# Nanobody substitutions against a Blastocystis HIT domain protein

Target, the HIT domain-containing protein of Blastocystis sp. subtype 1: MMHPGCAVRAMATGESTLFEKIANKSIPSKLLFEDDVCCAFYDVHPCAPVHFLVVPKKCENLTQLRYMRDDQEALVGHLMHVASKLAIREGLGDGYRIVVNDGKDALQSVFHLHIHVIGGKKCGWPPI

Starting nanobody (VHH), numbered sequentially along the chain: QVQLQESGGGLVQPGGSLTLSCAASGYTSNTGLLGWFRQAPGKENEGVAAIMIIRDIITYADSVKGRFTISRDNAKDTVYLRMNSLKPEDTAIYYCASLTRRRSGDGYKFYWGQGTQVTVSS

A model of the two together, with the target as the first chain:
Amino acid sequence: MMHPGCAVRAMATGESTLFEKIANKSIPSKLLFEDDVCCAFYDVHPCAPVHFLVVPKKCENLTQLRYMRDDQEALVGHLMHVASKLAIREGLGDGYRIVVNDGKDALQSVFHLHIHVIGGKKCGWPPI
Amino acid sequence: QVQLQESGGGLVQPGGSLTLSCAASGYTSNTGLLGWFRQAPGKENEGVAAIMIIRDIITYADSVKGRFTISRDNAKDTVYLRMNSLKPEDTAIYYCASLTRRRSGDGYKFYWGQGTQVTVSS
């Protein structure tokens, strides 16, 4: 039996990540935003009334924020700008929180850079 | 864990119709996306149609838009794929799949059914 579970193994061997598959439409998903380098889409199990992700279309070395190269500052700045513009469009003018998880203590479990944008309710403080 | 069981596959002539169903059981409260994928002989797995459960957003692959309809019966934890105007190119094993929030992180895990064969031939 051929099982589509090979997608997880493909990630281990350098094949497309989950978010790359969303970006290239191999997984049917509605995109909130798309340009040549990035896309955004709702988190499928949100933690707040508005919760979406902004990701680079290609993972490459950006498995974690810590691996960003100097020549990728413009790309990551663009991701943040897209996140902020989409937040306003999604009705978060009264405030939102941006989260990037890097590594085990941050509970990162998809190793493809993704920016969470979270809002639509009053956030708590401290943030953890 | 989520368990998925497909049914409704079979042999149908071109232009015909078929409806697949998928019963989901187990721990389904963290399911975010539920949908259909297919794999034709010698080809890669491709997404066909999906429902984002919480926002009730439906998405189709371009190759099936206008011909296939995905729907869901929330009371029975069942998702359906109604396939109309079937073509030989739709011949494949169809898999029900769930993208479920991982309990221990910010990611997701796919759960897959065993598949049901759809054959479109004259």
């Amino acid at each position: 039996m051929m099982h589509p579970g090979c997608a997880v193994r493909a990630m281990a061997t350098g094949e497309s990540t989950l978010f790359e598959k969303i970006a290239n439409k191999s997984i049917p998903s509605k995109l909130l935003f798309e340009d040549d380098v990035c896309c955004a889409f709702y988190d499928v199990h949100p933690c707040a009334p508005v919760h979406f992700l902004v990701v680079p279309k290609k993972c490459e070395n950006l498995t974690q924020l810590r691996y960003m190269r100097d020549d990728q500052e413009a790309l990551v700045g663009h991701l943040m700008h897209v996140a902020s513009k989409l937040a306003i469009r999604e009705g978060l003018g009264d405030g939102y929180r941006i989260v990037v998880n890097d590594g085990k203590d941050a509970l990162q479990s998809v190793f493809h850079l993704h920016i969470h944008v979270i809002g639509g309710k009053k956030c708590g403080w401290p943030p953890i | 864990q989520v368990q998925l069981q497909e049914s409704g596959g079979g042999l149908v002539q071109p232009g015909g119709s078929l409806t697949l169903s998928c019963a989901a059981s187990g721990y389904t409260s963290n399911t975010g996306l539920l949908g259909w994928f297919r794999q034709a002989p010698g080809k890669e797995n491709e997404g066909v149609a999906a429902i984002m459960i919480i926002r009730d957003i439906i998405t189709y692959a371009d190759s099936v838009k206008g011909r296939f309809t995905i729907s869901r019966d929330n009371a029975k934890d069942t998702v359906y794929l109604r396939m109309n105007s079937l073509k030989p190119e739709d011949t494949a094993i169809y898999y029900c799949a769930s993208l479920t929030r991982r309990r221990s992180g910010d990611g997701y895990k796919f759960y897959w059914g065993q598949g049901t064969q759809v054959t479109v031939s004259s």

All structures and outcomes here were computed predictions, not laboratory measurements.

## CDR1 and its neighbours

The CDR1 substitution L33Y was predicted to improve binding. Leucine had rested against target V44. Tyrosine kept that contact, reached target I27 and P28, and hydrogen bonded to the P28 backbone. This longer reach probably outweighed the loss of a backbone hydrogen bond from binder S29 to target H45. The mutant became the working design.

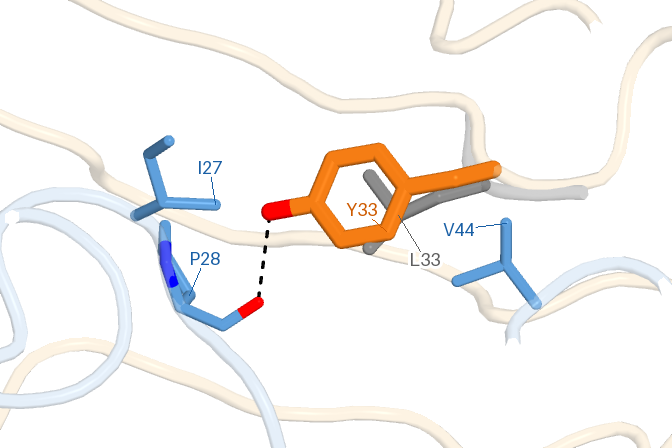
L33Y beside target I27, P28 and V44, with the old side chain gray, the new one orange and target residues blue. Here and below, any dashes link polar atoms that lie close in one sampled model; the text follows the consensus of the predictions, so the two can differ.

N30G, also in CDR1, left predicted binding essentially unchanged and was not kept. Asparagine and glycine both only grazed target H45. Binder S29 regained its bond to H45, while binder R101 lost one to the H45 backbone.

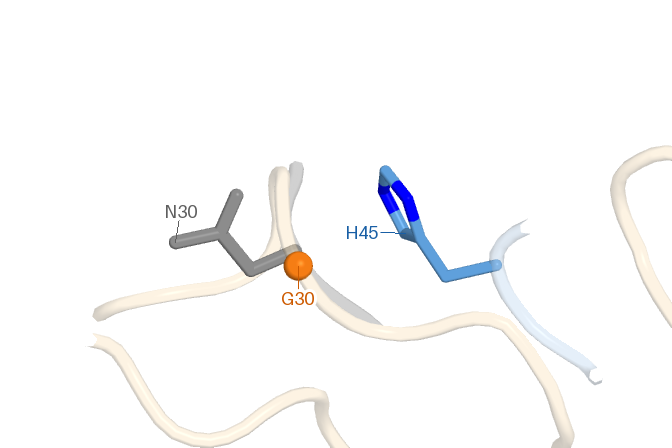
N30G beside target H45.

Pairing I57L in CDR2 with Y108F in CDR3 reduced predicted binding. Leucine stayed against target Y42 but lost target K30. Phenylalanine lay against target D43, V44 and H45 but, lacking a hydroxyl, gave up the hydrogen bond to D43. Either loss could have mattered, and both substitutions were dropped.

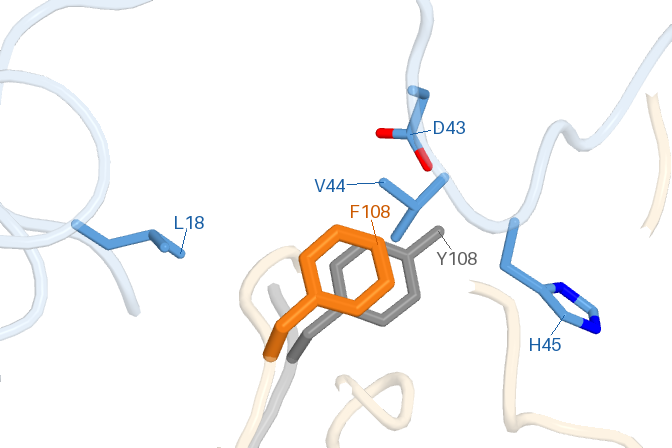
Y108F among target L18, D43, V44 and H45.

N30T was predicted to be harmless but no help. Threonine made fuller contact with target H45 than asparagine had, and the bond from binder S29 to H45 returned. As with glycine, the side chain here seemed to matter little, and asparagine stayed.

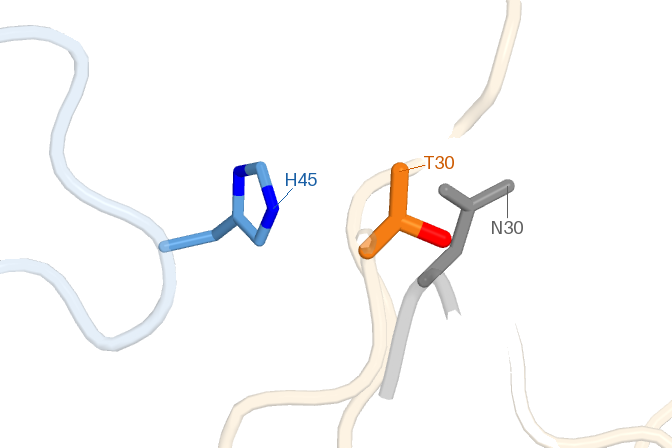
N30T next to target H45.

## CDR3 and the adjoining CDR2 surface

Computed binding went down sharply with L99K in CDR3, which was discarded. Leucine had only brushed target L18, whereas lysine settled against target V44, and binder Y33 lost contact with target I27. The likely cost was placing a charge among hydrophobic side chains.

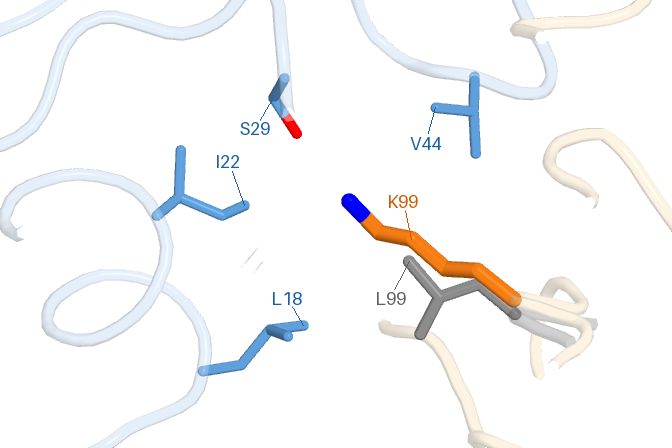
L99K with target L18, I22, S29 and V44.

The CDR3 mutant G107P had far weaker predicted binding and was set aside. The glycine backbone had hydrogen bonded to target S109. With proline, the complex could not be modelled reliably, so its contacts were unknown. Proline's rigid ring and missing amide hydrogen may have been incompatible with the loop's shape.

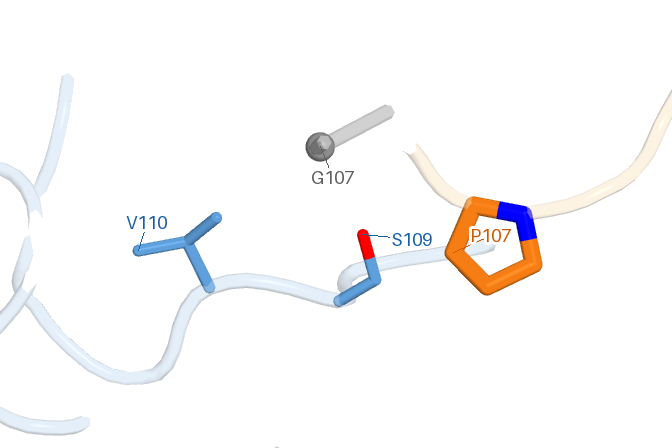
G107P laid onto the earlier design's pose, with target S109 and V110.

Together, M52Q in CDR2 and G105F in CDR3 improved predicted binding. Methionine had lain against target Y42 and V44; glutamine kept V44 and hydrogen bonded to target S29. Phenylalanine covered target L107 and S109, which glycine had scarcely reached. Next door, binder D106 fitted more closely against target N101 and H114, and its bond to the target S109 backbone now came from its own backbone. Neither substitution was tested alone, and both entered the working design.

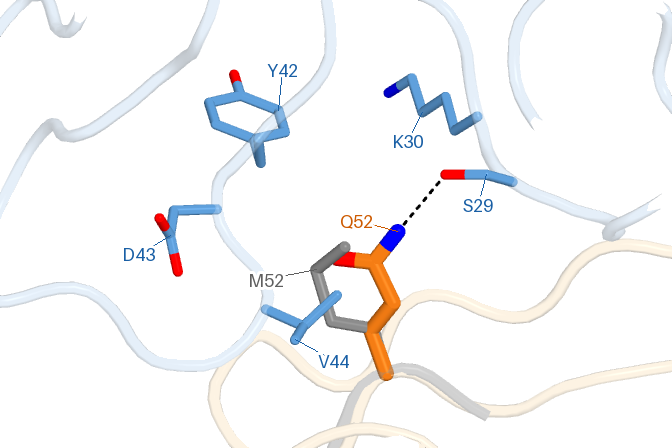
M52Q among target S29, K30, Y42, D43 and V44.

## The patch around target I27

Computed binding went up with F110W in CDR3, and it was carried forward. Both rings sat against target L18 and I27, but with tryptophan, binder Y108 also reached target F19 and V110, while binder G107 lost its bond to target S109. The larger ring may have helped seat Y108 in its hydrophobic surroundings.

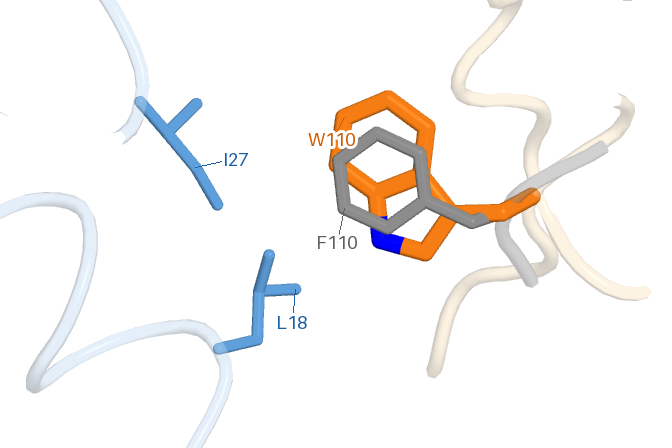
F110W with target L18 and I27.

Y33H was predicted to impair binding, so tyrosine stayed. It had contacted target P28 and V44 and bonded to the P28 backbone, whereas histidine merely skimmed these residues and target I27. Binder F37 also lost P28, and binder T59 its bond to the target K30 backbone. Like leucine, histidine was probably too short to span this patch.

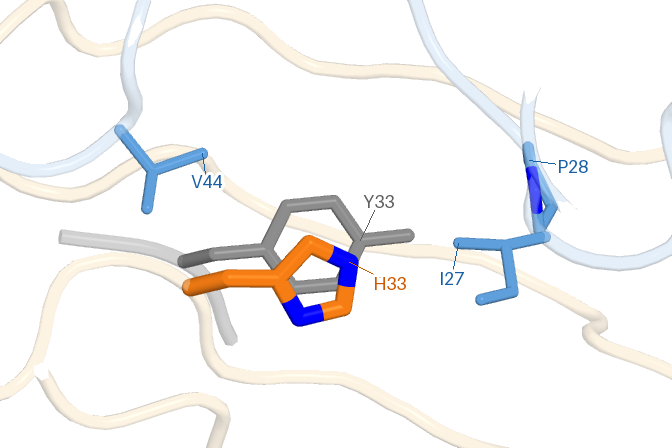
Y33H facing target I27, P28 and V44.

## The surfaces near target S109 and P46

R102Y in CDR3 greatly reduced predicted binding and was not adopted. Arginine had been in marginal contact with target S109, and tyrosine found no stable partner. Meanwhile binder F105 moved from target L107 and S109 to target C47 and H51, and binder L99 lost target L18. This suggested that arginine supported the loop's conformation despite its small direct role.

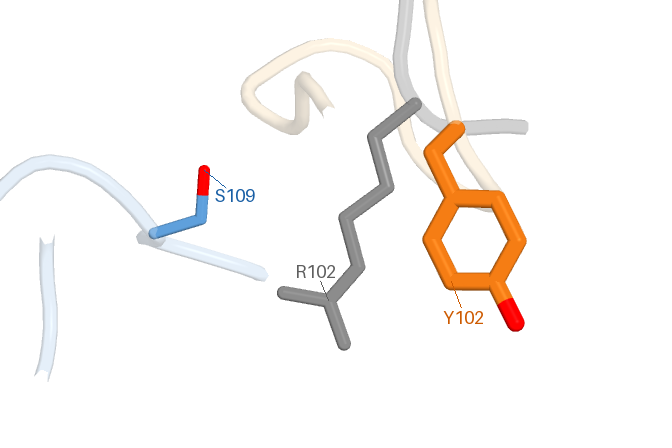
R102Y with target S109.

Predicted binding held about level with R55F in CDR2, which was not retained. Phenylalanine preserved the contact with target Y42 and exchanged arginine's hydrogen bond to the target P49 backbone for contact with target P46. Binder Q52 gained a bond to the target K30 backbone but left target V44. These trades apparently balanced.

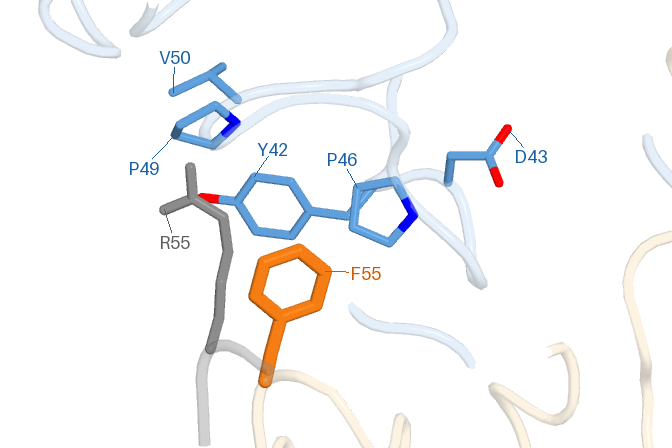
R55F with target Y42, D43, P46, P49 and V50.

The combination of I54M in CDR2 and R101P in CDR3 was predicted to be very harmful and was dropped. Methionine met target P46 as isoleucine had. Proline remained against target H45 but lost arginine's salt bridge to target D43, and binder Y108 no longer rested on D43. The missing charge or a stiffer loop was a plausible cause, though I54M could not be excluded.

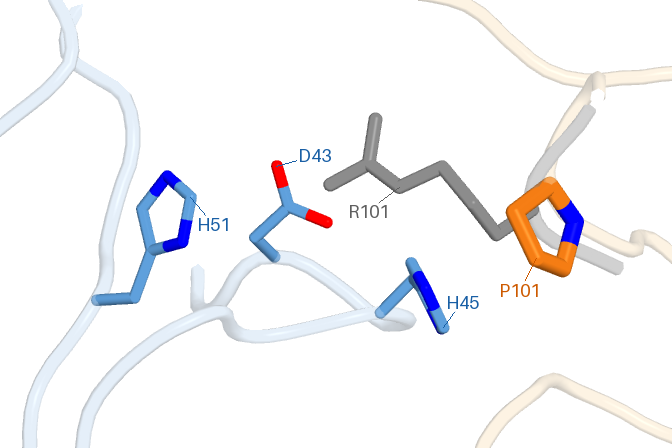
R101P with target D43, H45 and H51.

Predicted binding was stronger with R55G in CDR2 plus S104G in CDR3, and both joined the working design. Binder G55 gave up arginine's contacts with target Y42 and P49, while position 104 stayed at the fringe of target L107. The only new contact was a hydrogen bond from binder Q52 to the target D43 backbone. The contacts did not clearly explain the improvement or assign it to either glycine.

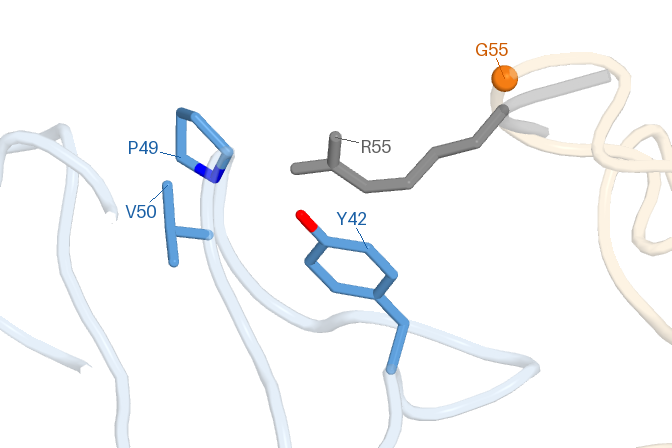
R55G with target Y42, P49 and V50.

## Target D43, the histidines and their surroundings

Computed binding fell steeply when T59S in CDR2 was combined with Y108H in CDR3, and neither was kept. Serine reproduced threonine's contacts with target P28, S29 and the K30 backbone. Tyrosine had nestled among target L18, F19, D43, V44 and V110 and hydrogen bonded to D43, but histidine retained only V44. That pointed to position 108 without isolating it.

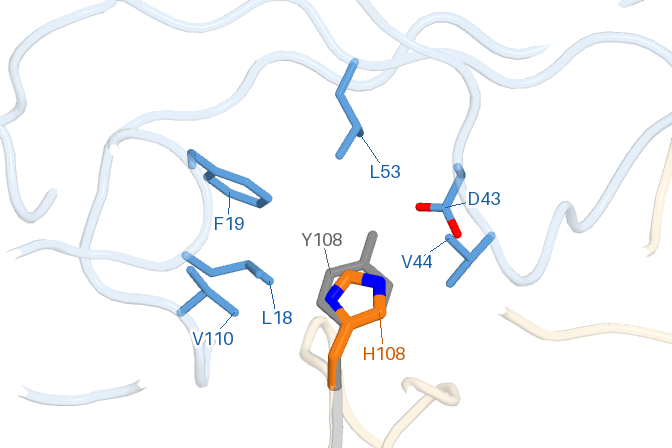
Y108H among target L18, F19, D43, V44, L53 and V110.

D106R in CDR3 was predicted to impair binding severely and was rejected. Aspartate had hydrogen bonded to target N101, H114 and H116, with its backbone paired to target L107 and S109. Arginine kept only a glancing contact with S109, and binder I57, F105 and Y108 also lost contacts. A long, positive side chain probably could not fit a polar pocket suited to a short carboxylate.

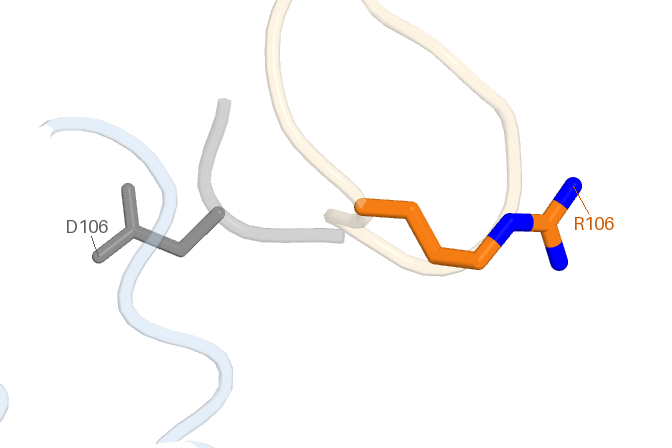
D106R, with the old binder laid onto the new pose.

A mutant carrying G32I in CDR1 and R101S in CDR3 showed much weaker predicted binding and went no further. Glycine had sat at the edge of target V44, and arginine had engaged target D43 and H45. No dependable model of the new complex emerged. Crowding by isoleucine or removal of the salt bridge to D43 could each have contributed.

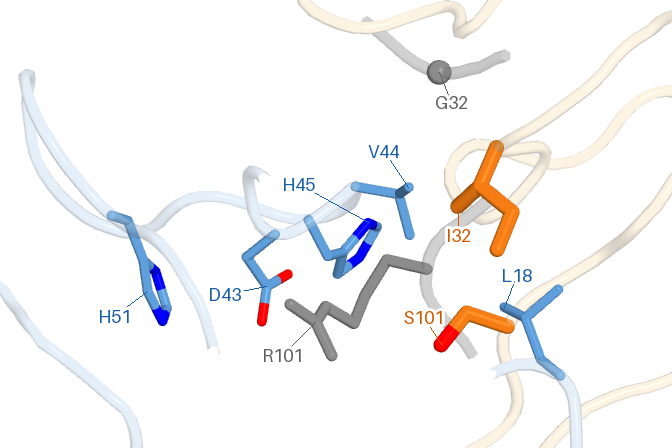
R101S and G32I with target L18, D43, V44, H45 and H51.

Y108T lowered computed binding by a wide margin, and tyrosine was retained. Threonine lost the bond to target D43 and the contact with target F19, and came only loosely near target L18, V44, S109 and V110. New contacts from binder W112 to target V8 and M11 did not compensate. Alongside the phenylalanine and histidine mutants, this suggested that the site favored both a large ring and its hydroxyl.

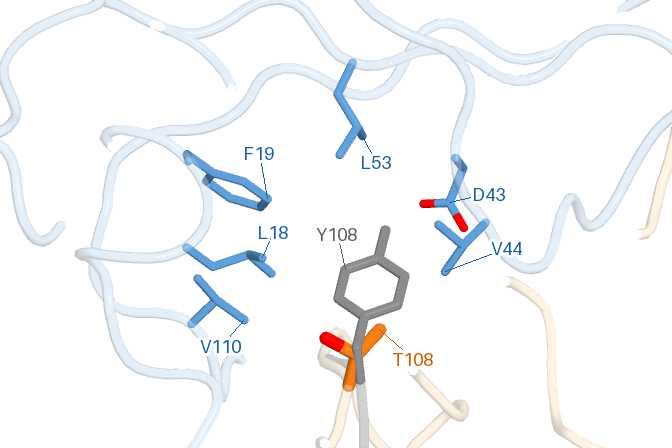
Y108T among target L18, F19, D43, V44, L53 and V110.

Y33T in CDR1 with F105Y in CDR3 reduced predicted binding, leaving the working design as it was. Binder Y105 covered target L107 and S109 much as phenylalanine had. Threonine, however, lost target P28 and hardly reached target V44. Binder F37 also lost P28, and binder Q52 its bond to the target Y42 backbone. Shortening residue 33 was the likelier cause, in line with Y33H.

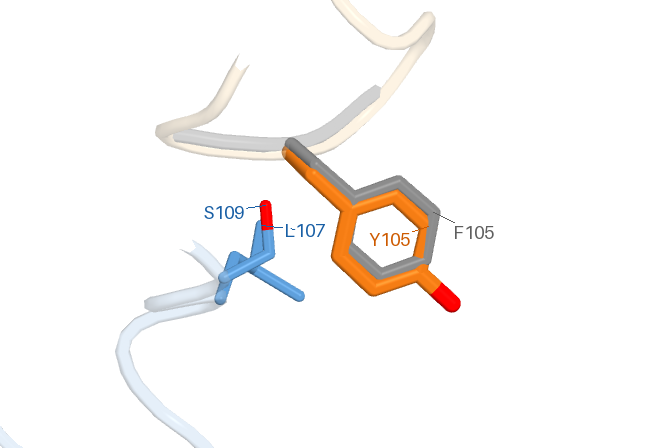
F105Y beside target L107 and S109.

## The whole interface

The best design carried L33Y, M52Q, R55G, S104G, G105F and F110W. Its predicted binding was far stronger than that of the starting nanobody, and its interface was modelled with confidence.

Its sequence: QVQLQESGGGLVQPGGSLTLSCAASGYTSNTGYLGWFRQAPGKENEGVAAIQIIGDIITYADSVKGRFTISRDNAKDTVYLRMNSLKPEDTAIYYCASLTRRRGFDGYKWYWGQGTQVTVSS

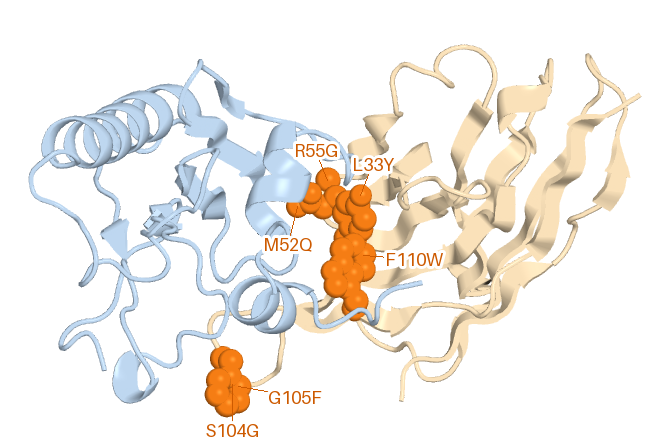
The final complex, with the target pale blue, the binder pale orange and side chains that differ from the start as orange spheres.

The predictions favored a binder anchored through CDR3: a short acid at 106 for target N101, H114 and H116, tyrosine at 108 for target D43 and its hydrophobic neighbours, and probably arginine at 101 for the salt bridge to D43. Around target L18, I27 and P28 they favored large aromatics, with tryptophan at binder 110 and a hydrogen-bonding tyrosine at binder 33. Binder Q52 with F105, and G55 with G104, were supported only as pairs, while binder positions 30 and 55 tolerated change.

In the binder, the predictions argued against lysine at 99, arginine at 106, proline at 107, smaller side chains at 33 or 108, and tyrosine in place of R102, a residue that appeared to matter despite scarcely meeting the target.